Mutating a nanobody against a Ruminococcus acetyltransferase

The target was [ribosomal protein bS18]-alanine N-acetyltransferase from Ruminococcus: MLKIVPMTEDNVAEAAALSAACLKEAWSEEVCRAQLNNPNDRTLLAYAEGKAAGFLSCWYIAGEAEINNICVLPEFRRQGIARAMFDEIFKELSEAESWVLEVRESNSAAIALYESLGFEKAGVRRNFYDDPCENAVIMTKQST

The starting nanobody, numbered sequentially along its chain, was: EVQLVESGGGLVQAGGSLRLSCVASGITSGIYSAAWYRQPPGNERDWVATIRILSPLYADSVKGRFTVSRDNAKNTLYLQMNSLEPEDTATYYCWDRRRQIWGQGTLVTVSS

Here is the predicted structure of the unmutated complex.
């Protein structure tokens, strides 16, 4: 059973734990809690079989959405969880005119997923990522 | 440790100009997606301007008067504020999207 819910005070610690497991620049619990007070942030948590499996964080302002981060724990990957979180946020922000994300140039699996969701490559940001240093591919999706 | 420090605030008469700076320390990859917010006295923090990959965005109340820019060689975000009005009085904060961190703020007071 896949369940997608908003981040709240009750599950913010789980969001931070997911961040620590997935991201090079992990978000502390303090950072995640601060997002609850930013009116333009949205963060979703995915639970698979009652276990926290992933999150998607998005910033939405003036008709444009930017994906802050997305992660799915290794043991839950390839089960459509990332797609389900995107489908939920697309539904919640159905009025968004455009979507933007960044992804490591070497992450061909993520790029393929984003292309299947309607994102297109729009540019390259040199040396965007650290540890290791790597370019970002900038991908955008327009409203249909 | 990554920190954002705003500067450039102060007292200015209506119609005047100020340039705010936000310097990021503890990073090497630059500031690519960031925003300025402001908190008027006794009010909620409001979005002012966003710098993005392609083009910046502005709140309607500042469009045409404020310009956001960046200098990645200096890890610095700027907010040029022209034609200031008393309602622009606020503490101005920069915010970095990727790291989800805020600066401590710089006070701008616009007198009539």
């Amino acid at each position: 059973m896949l369940k997608i819910v908003p981040m709240t005070e009750d599950n913010v610690a789980e969001a931070a734990a997911l961040s620590a497991a997935c991201l090079k620049e992990a978000w502390s619990e303090e950072v995640c809690r601060a997002q609850l007070n930013n009116p333009n942030d949205r963060t979703l948590l995915a639970y698979a079989e009652g276990k926290a499996a992933g999150f998607l964080s998005c910033w939405y302002i003036a008709g444009e959405a930017e994906i802050n981060n997305i992660c799915v724990l290794p043991e839950f990957r390839r089960q459509g969880i990332a797609r389900a979180m995107f489908d939920e946020i697309f539904k919640e922000l159905s009025e968004a005119e455009s979507w933007v994300l960044e992804v490591r140039e070497s992450n061909s699996a993520a790029i393929a997923l984003y292309e299947s969701l309607g994102f297109e490559k729009a540019g390259v940001r040199r040396n965007f990522y650290d540890d290791p240093c790597e370019n970002a591919v900038i991908m955008t999706k327009q409203s249909t | 440790e990554v920190q954002l420090v705003e500067s450039g605030g102060g007292l200015v008469q209506a119609g005047g100009s100020l340039r705010l700076s936000c310097v990021a320390s503890g990073i090497t990859s630059g500031i690519y997606s960031a925003a300025w917010y402001r908190q008027p006295p006794g009010n909620e923090r409001d979005w002012v301007a966003t710098i993005r990959i392609l083009s910046p965005l502005y709140a309607d109340s500042v469009k045409g008067r404020f310009t956001v820019s960046r200098d990645n060689a200096k890890n610095t975000l700027y907010l040029q504020m022209n034609s200031l009005e008393p309602e622009d009085t606020a503490t101005y904060y920069c915010w970095d999207r990727r790291r989800q961190i805020w600066g401590q703020g710089t006070l701008v007071t616009v007198s009539s």

All structures and binding outcomes here came from computation, and none was measured.

Variant 1. We begin with binder Ser29 to Trp, Ser33 to Glu, Leu57 to Val and Arg98 to Phe. Predicted affinity fell far below that of the incumbent, the best design so far. No reliable pose emerged. Ser33 had hydrogen-bonded to target Glu66 and Arg98 had paired with target Glu25, so charge repulsion and a lost salt bridge were plausible culprits.

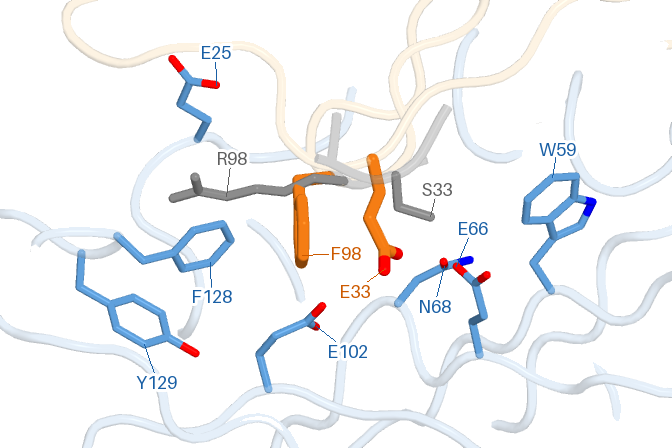
Arg98 to Phe and Ser33 to Glu near target Glu25, Glu66 and Phe128, with old side chains gray, new ones orange and target residues blue. These views use one predicted model apiece and draw its polar contacts as dashes; a bond that most other predictions lack is treated as absent in the text.

Variant 2. What happened with Tyr32 to Arg, Leu57 to Phe, Arg97 to Lys and Arg98 to Asp? Predicted binding dropped steeply, and the placement became uncertain. Tyr32 had rested against target Arg125 and Phe128. In the old pose, Arg32 would have faced a like charge in target Arg125, as would Asp98 in target Glu25.

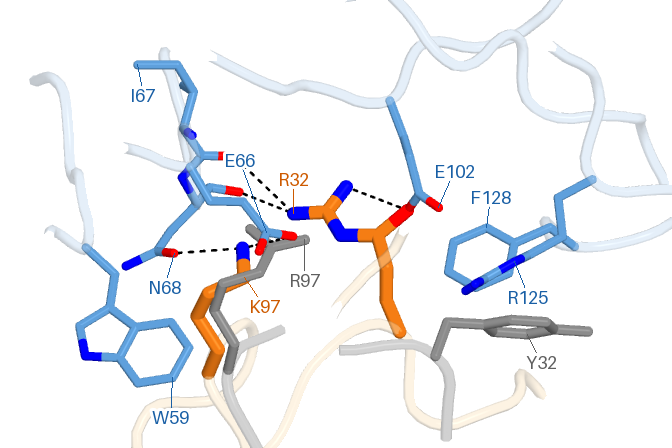
Arg97 to Lys and Tyr32 to Arg near target Glu66, Glu102 and Arg125.

Variant 3. Next came Arg52 to Phe, Ile53 to Leu, Leu57 to Trp and Arg98 to Pro. This binder was likely far looser than the incumbent, with no dependable pose. It gave up the charges linking Arg52 to target Glu64 and Glu66, and Arg98 to target Glu25, though no mutation could be blamed individually.

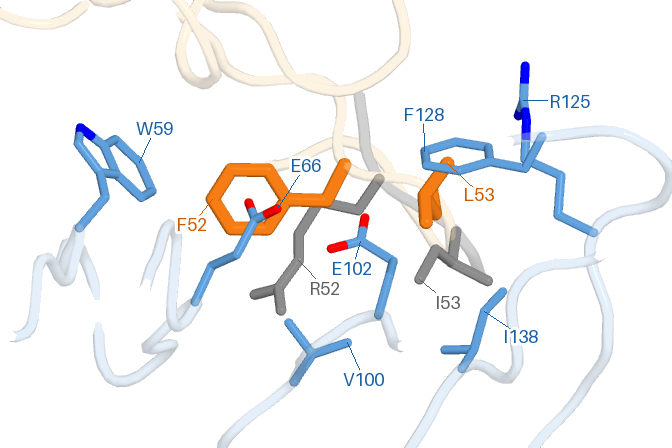
Ile53 to Leu and Arg52 to Phe near target Glu66, Arg125 and Ile138.

Variant 4. Predicted binding by the Arg97 to Tyr variant trailed the incumbent's. In CDR3, Arg97 had lain against target Trp59 and Asn68 while forming salt bridges to target Glu66 and Glu102. Tyrosine kept that packing and found backbone hydrogen bonds, but lacked the charge. Binder Arg98 picked up target Glu102, apparently without making up the loss.

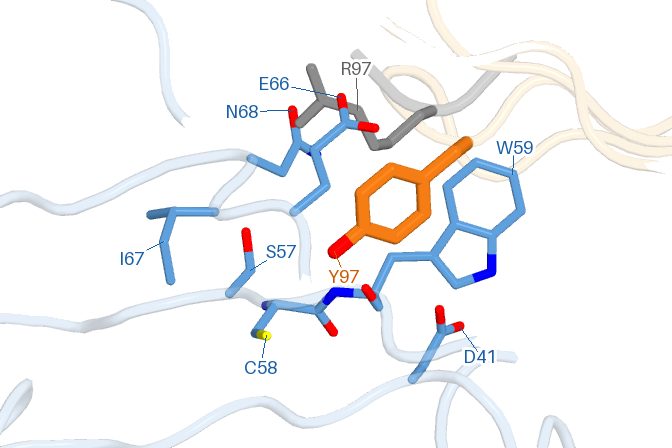
Arg97 to Tyr near target Cys58, Trp59, Glu66 and Asn68.

Variant 5. As for Arg98 to Thr, modelled binding suffered. The arginine had paired with target Glu25, lain against target Phe128 and hydrogen-bonded to its backbone. Threonine made no lasting contact, and binder Arg99 also lost Glu25. The site seemed to need both reach and positive charge.

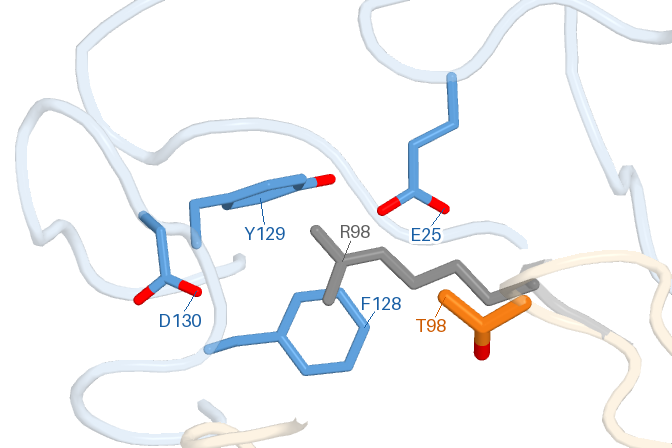
Arg98 to Thr near target Glu25 and Phe128.

Variant 6. With Ser29 to Leu, Tyr32 to Asp, Arg52 to Ile and Leu57 to Val, the binder was expected to bind far less tightly. Its pose was unresolved. Losing Ser29's hydrogen bond to the backbone of target Phe128, or Arg52's salt bridges, may have contributed.

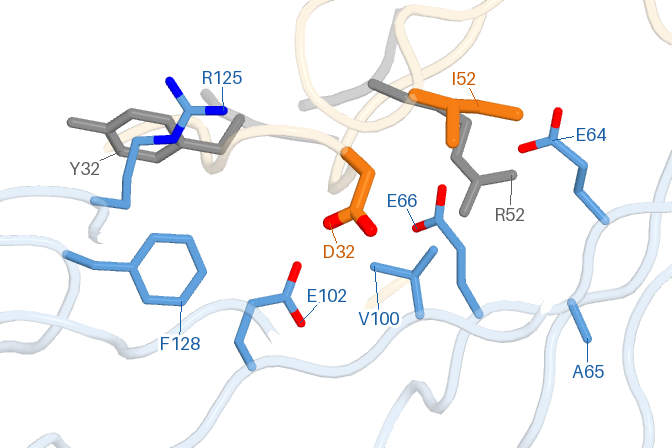
Tyr32 to Asp and Arg52 to Ile, overlaid on the incumbent's pose, near target Glu64, Glu66 and Arg125.

Variant 7. For Arg52 to Phe, Leu57 to Lys, Arg97 to Trp and Gln100 to His, predicted affinity declined. Phe52 and Trp97 still lay against target Glu66, but could form no salt bridges. Lys57 touched target Ala62 and Glu64, and His100 kept the packing on target Gln35 without the hydrogen bond. Bulk seemed a poor substitute for polar pairing.

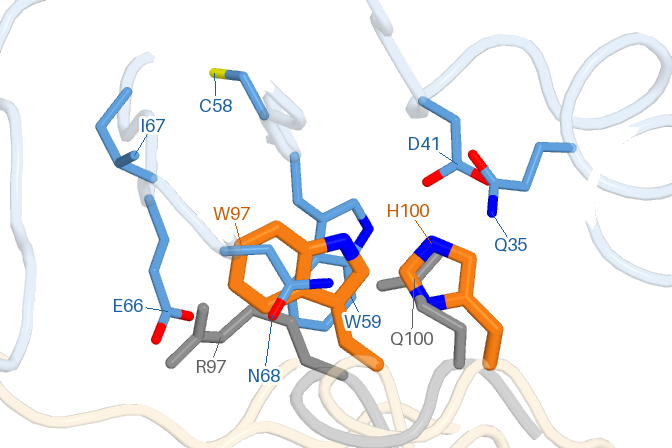
Arg97 to Trp and Gln100 to His near target Gln35, Trp59, Glu66 and Asn68.

Variant 8. When Ile53 to Leu was made alone, predicted binding stayed put. This CDR2 residue kept its backbone hydrogen bond to target Arg125 and its contact with target Ile138, while trading packing on Arg125 for target Val100. Either hydrophobic isomer seemed to fit, and the incumbent stood.

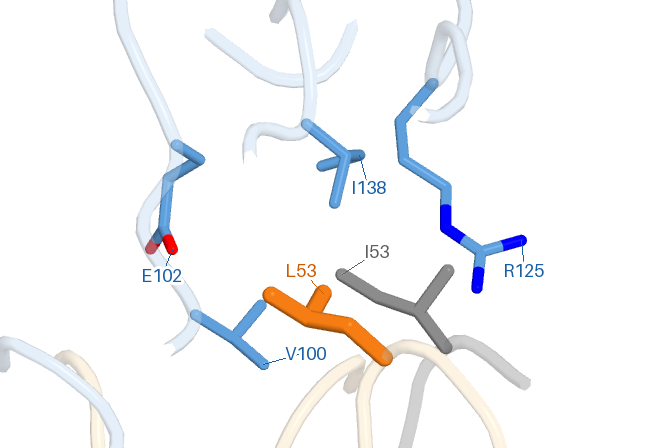
Ile53 to Leu near target Val100, Arg125 and Ile138.

Variant 9. Then came Thr28 to Ser, Ile31 to Leu, Ile53 to Leu and Leu57 to His. This binder was likely tighter than the incumbent and replaced it, carrying all four mutations forward. Ser28 preserved the hydrogen bond to target Asp130, position 31 still had no stable contact, and Leu53 lay against target Val100 and Ile138. His57 touched target Ala62 instead of Glu64, while binder Arg52 gained hydrogen bonds to the backbone of target Ile61 and Glu64. That anchoring may have helped, but no single mutation could take the credit.

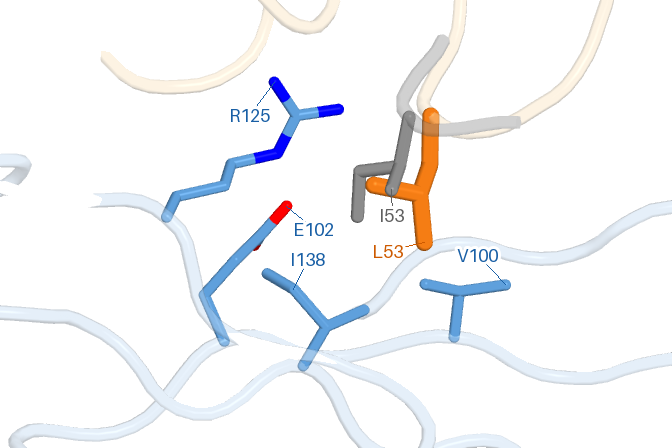
Ile53 to Leu near target Val100, Glu102, Arg125 and Ile138.

Variant 10. With Arg52 to Lys, His57 to Leu, Arg97 to Leu and Arg98 to His, computed binding lagged behind the new incumbent's. Lys52 kept the salt bridges but not the backbone hydrogen bonds, and Leu57 returned to target Glu64. Leu97 and His98 retained packing but lost their salt bridges, another plausible cost.

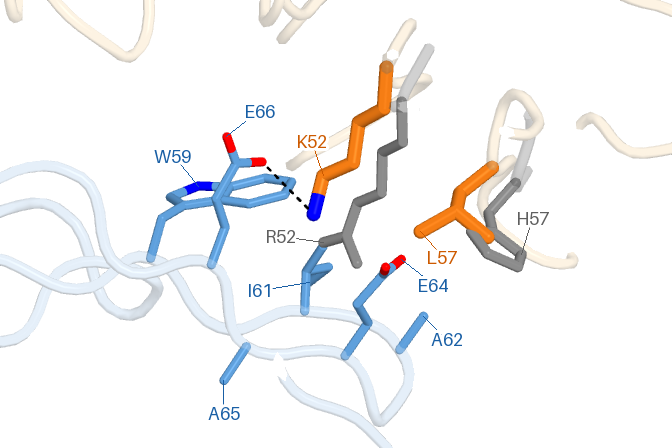
Arg52 to Lys and His57 to Leu near target Ile61, Ala62, Glu64 and Glu66.

Variant 11. On the matter of Gln100 to Lys, predicted binding suffered badly. Glutamine had packed against target Trp27 and hydrogen-bonded to target Gln35. Lysine traded that bond for one to target Ser57 and a salt bridge to target Asp41. Meanwhile, binder Arg98 lost target Glu25, and both it and binder Ser29 lost their bonds to the backbone of target Phe128. The new pairing may have pulled CDR3 away from more valuable contacts.

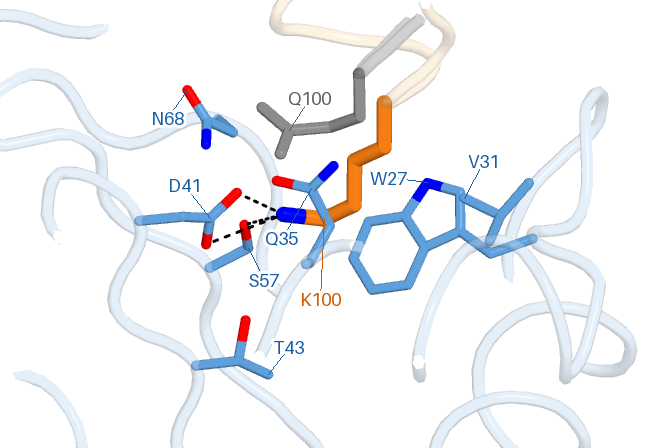
Gln100 to Lys near target Trp27, Gln35, Asp41 and Ser57.

Variant 12. With Tyr32 to Gly, the binder was expected to bind about as tightly, and the incumbent stayed. The ring's packing against target Arg125 and Phe128 all but vanished. However, binder Ser29 gained a hydrogen bond to target Asp130, and the backbone of binder Leu31 gained one to Arg125, so CDR1 may have compensated.

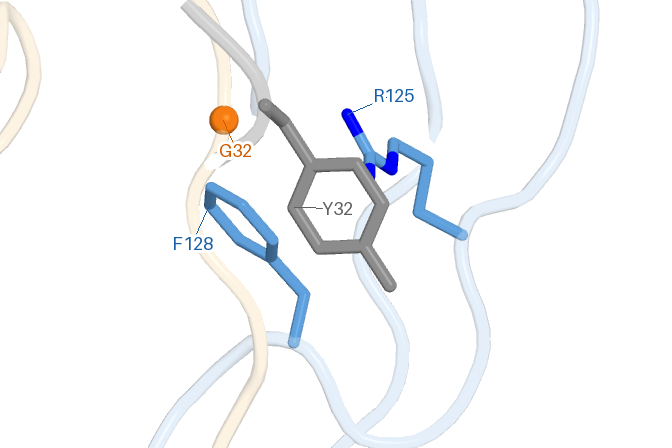
Tyr32 to Gly near target Arg125 and Phe128.

Variant 13. For Ser28 to Arg, Ser29 to Arg, Arg52 to Tyr and Arg98 to Val, predicted affinity declined sharply, leaving no trustworthy pose. The small serines had bonded to target Asp130 and the backbone of target Phe128. Arginines there evidently did not offset removing those that had paired with target Glu25, Glu64 and Glu66.

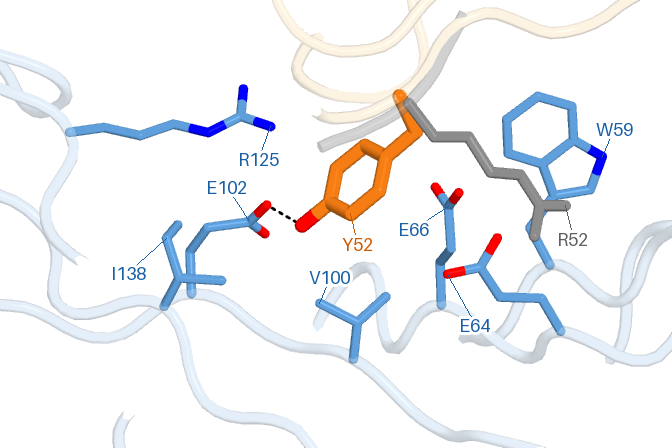
Arg52 to Tyr near target Trp59, Glu64 and Glu66.

Variant 14. When Arg97 to Tyr was made on the current incumbent, predicted binding went far down. This time no convincing pose remained. As before, the likely cause was losing the charge that met target Glu66 and Glu102, though the contacts did not explain the larger penalty.

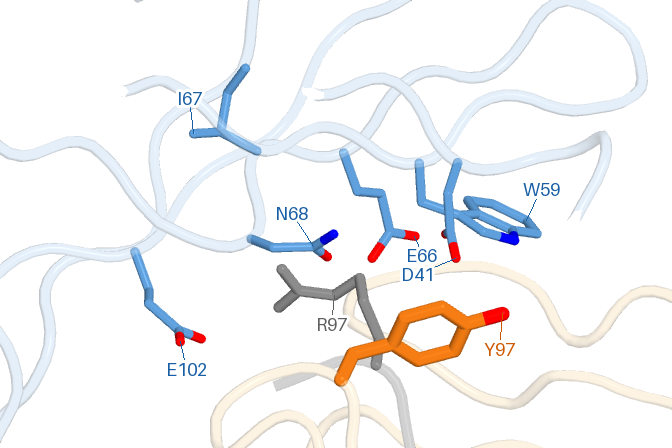
Arg97 to Tyr near target Trp59, Glu66 and Glu102.

Variant 15. Ala34 to Met gave a binder that was likely tighter, and it became the incumbent. Both side chains at this CDR1 position only grazed target Trp59. Elsewhere, binder Tyr37 gained packing on target Asn38, Pro39 and Asn40, and an unfavorable approach of binder Arg70 to target Arg125 disappeared, although Ser29 and Leu53 each gave up contact. Methionine probably acted indirectly, by adjusting how the nanobody sat.

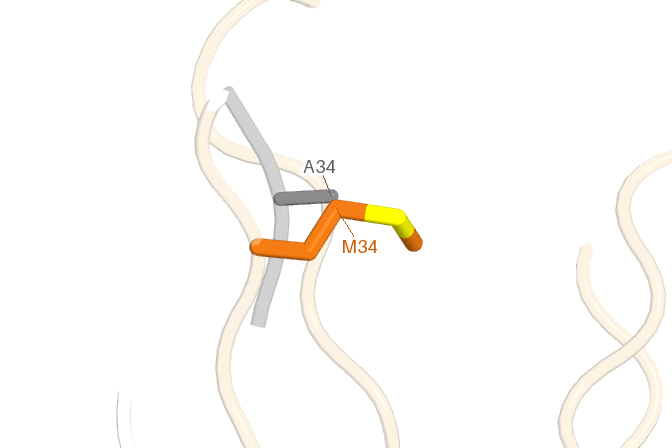
Ala34 to Met, with no target residue close enough to be drawn.

Variant 16. Modelled binding with Ser28 to Gly, Ser29 to Asn, Ser33 to Ala and Arg97 to Trp fell far short of the incumbent's. No pose could be trusted. The mutations removed hydroxyls that had bonded to target Asp130 and Glu66, along with Arg97's charge, plausibly leaving Glu66 short of partners.

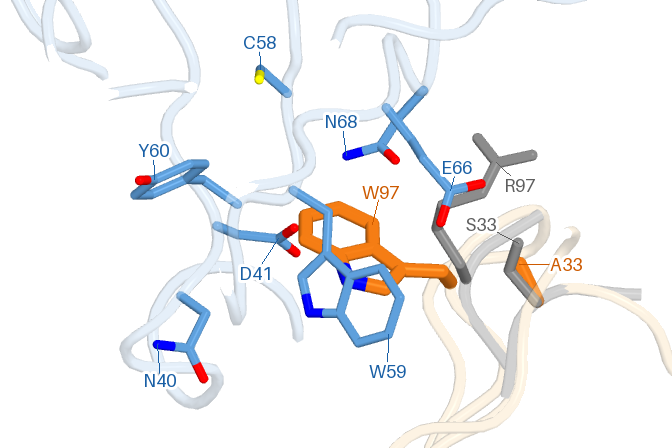
Arg97 to Trp and Ser33 to Ala, overlaid on the incumbent's pose, near target Trp59, Glu66 and Asn68.

Variant 17. As for Arg97 to Thr, predicted binding suffered greatly. Threonine still touched target Trp59 and hydrogen-bonded to target Asn68, but lost the salt bridges to target Glu66 and Glu102. The pose shifted, and binder Tyr37 lost its hold on target Asn38 and Pro39, suggesting that Arg97 had helped position the whole nanobody.

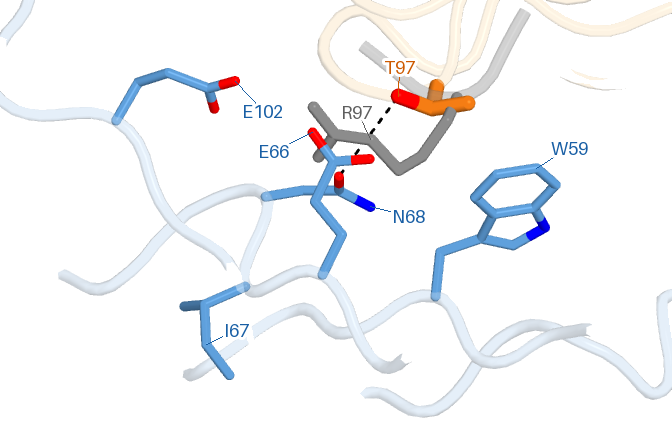
Arg97 to Thr near target Trp59, Glu66, Asn68 and Glu102.

The best design was therefore variant 15, carrying Thr28 to Ser, Ile31 to Leu, Ala34 to Met, Ile53 to Leu and Leu57 to His. It had a confidently modelled interface and was predicted to bind far better than the start: EVQLVESGGGLVQAGGSLRLSCVASGISSGLYSMAWYRQPPGNERDWVATIRLLSPHYADSVKGRFTVSRDNAKNTLYLQMNSLEPEDTATYYCWDRRRQIWGQGTLVTVSS

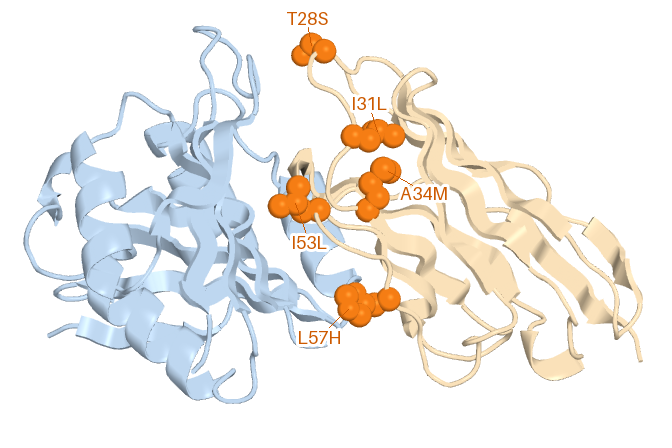
The final complex, with the target pale blue, the binder pale orange and side chains that differ from the start as orange spheres.

So what did this target want? The predictions favored long, positive side chains facing its glutamates: binder Arg97 for target Glu66 and Glu102, and binder Arg98 for target Glu25. Binder Arg52 similarly met target Glu64 and Glu66, though it was never mutated alone. Neutral Gln100 suited target Trp27 and Gln35 better than lysine did.

Around these, binder Ala35, Thr50 and Trp95 packed against target Trp59, framework Tyr37 engaged target Asn38 to Asn40, and small hydroxyl side chains at binder positions 28 and 33 bonded to target Asp130 and Glu66. Binder positions 32 and 53 tolerated the single mutations tried, and methionine was favored at 34 despite scant direct contact. The predictions argued against replacing those arginines with aromatic or short side chains, and against adding a salt bridge at the expense of established contacts.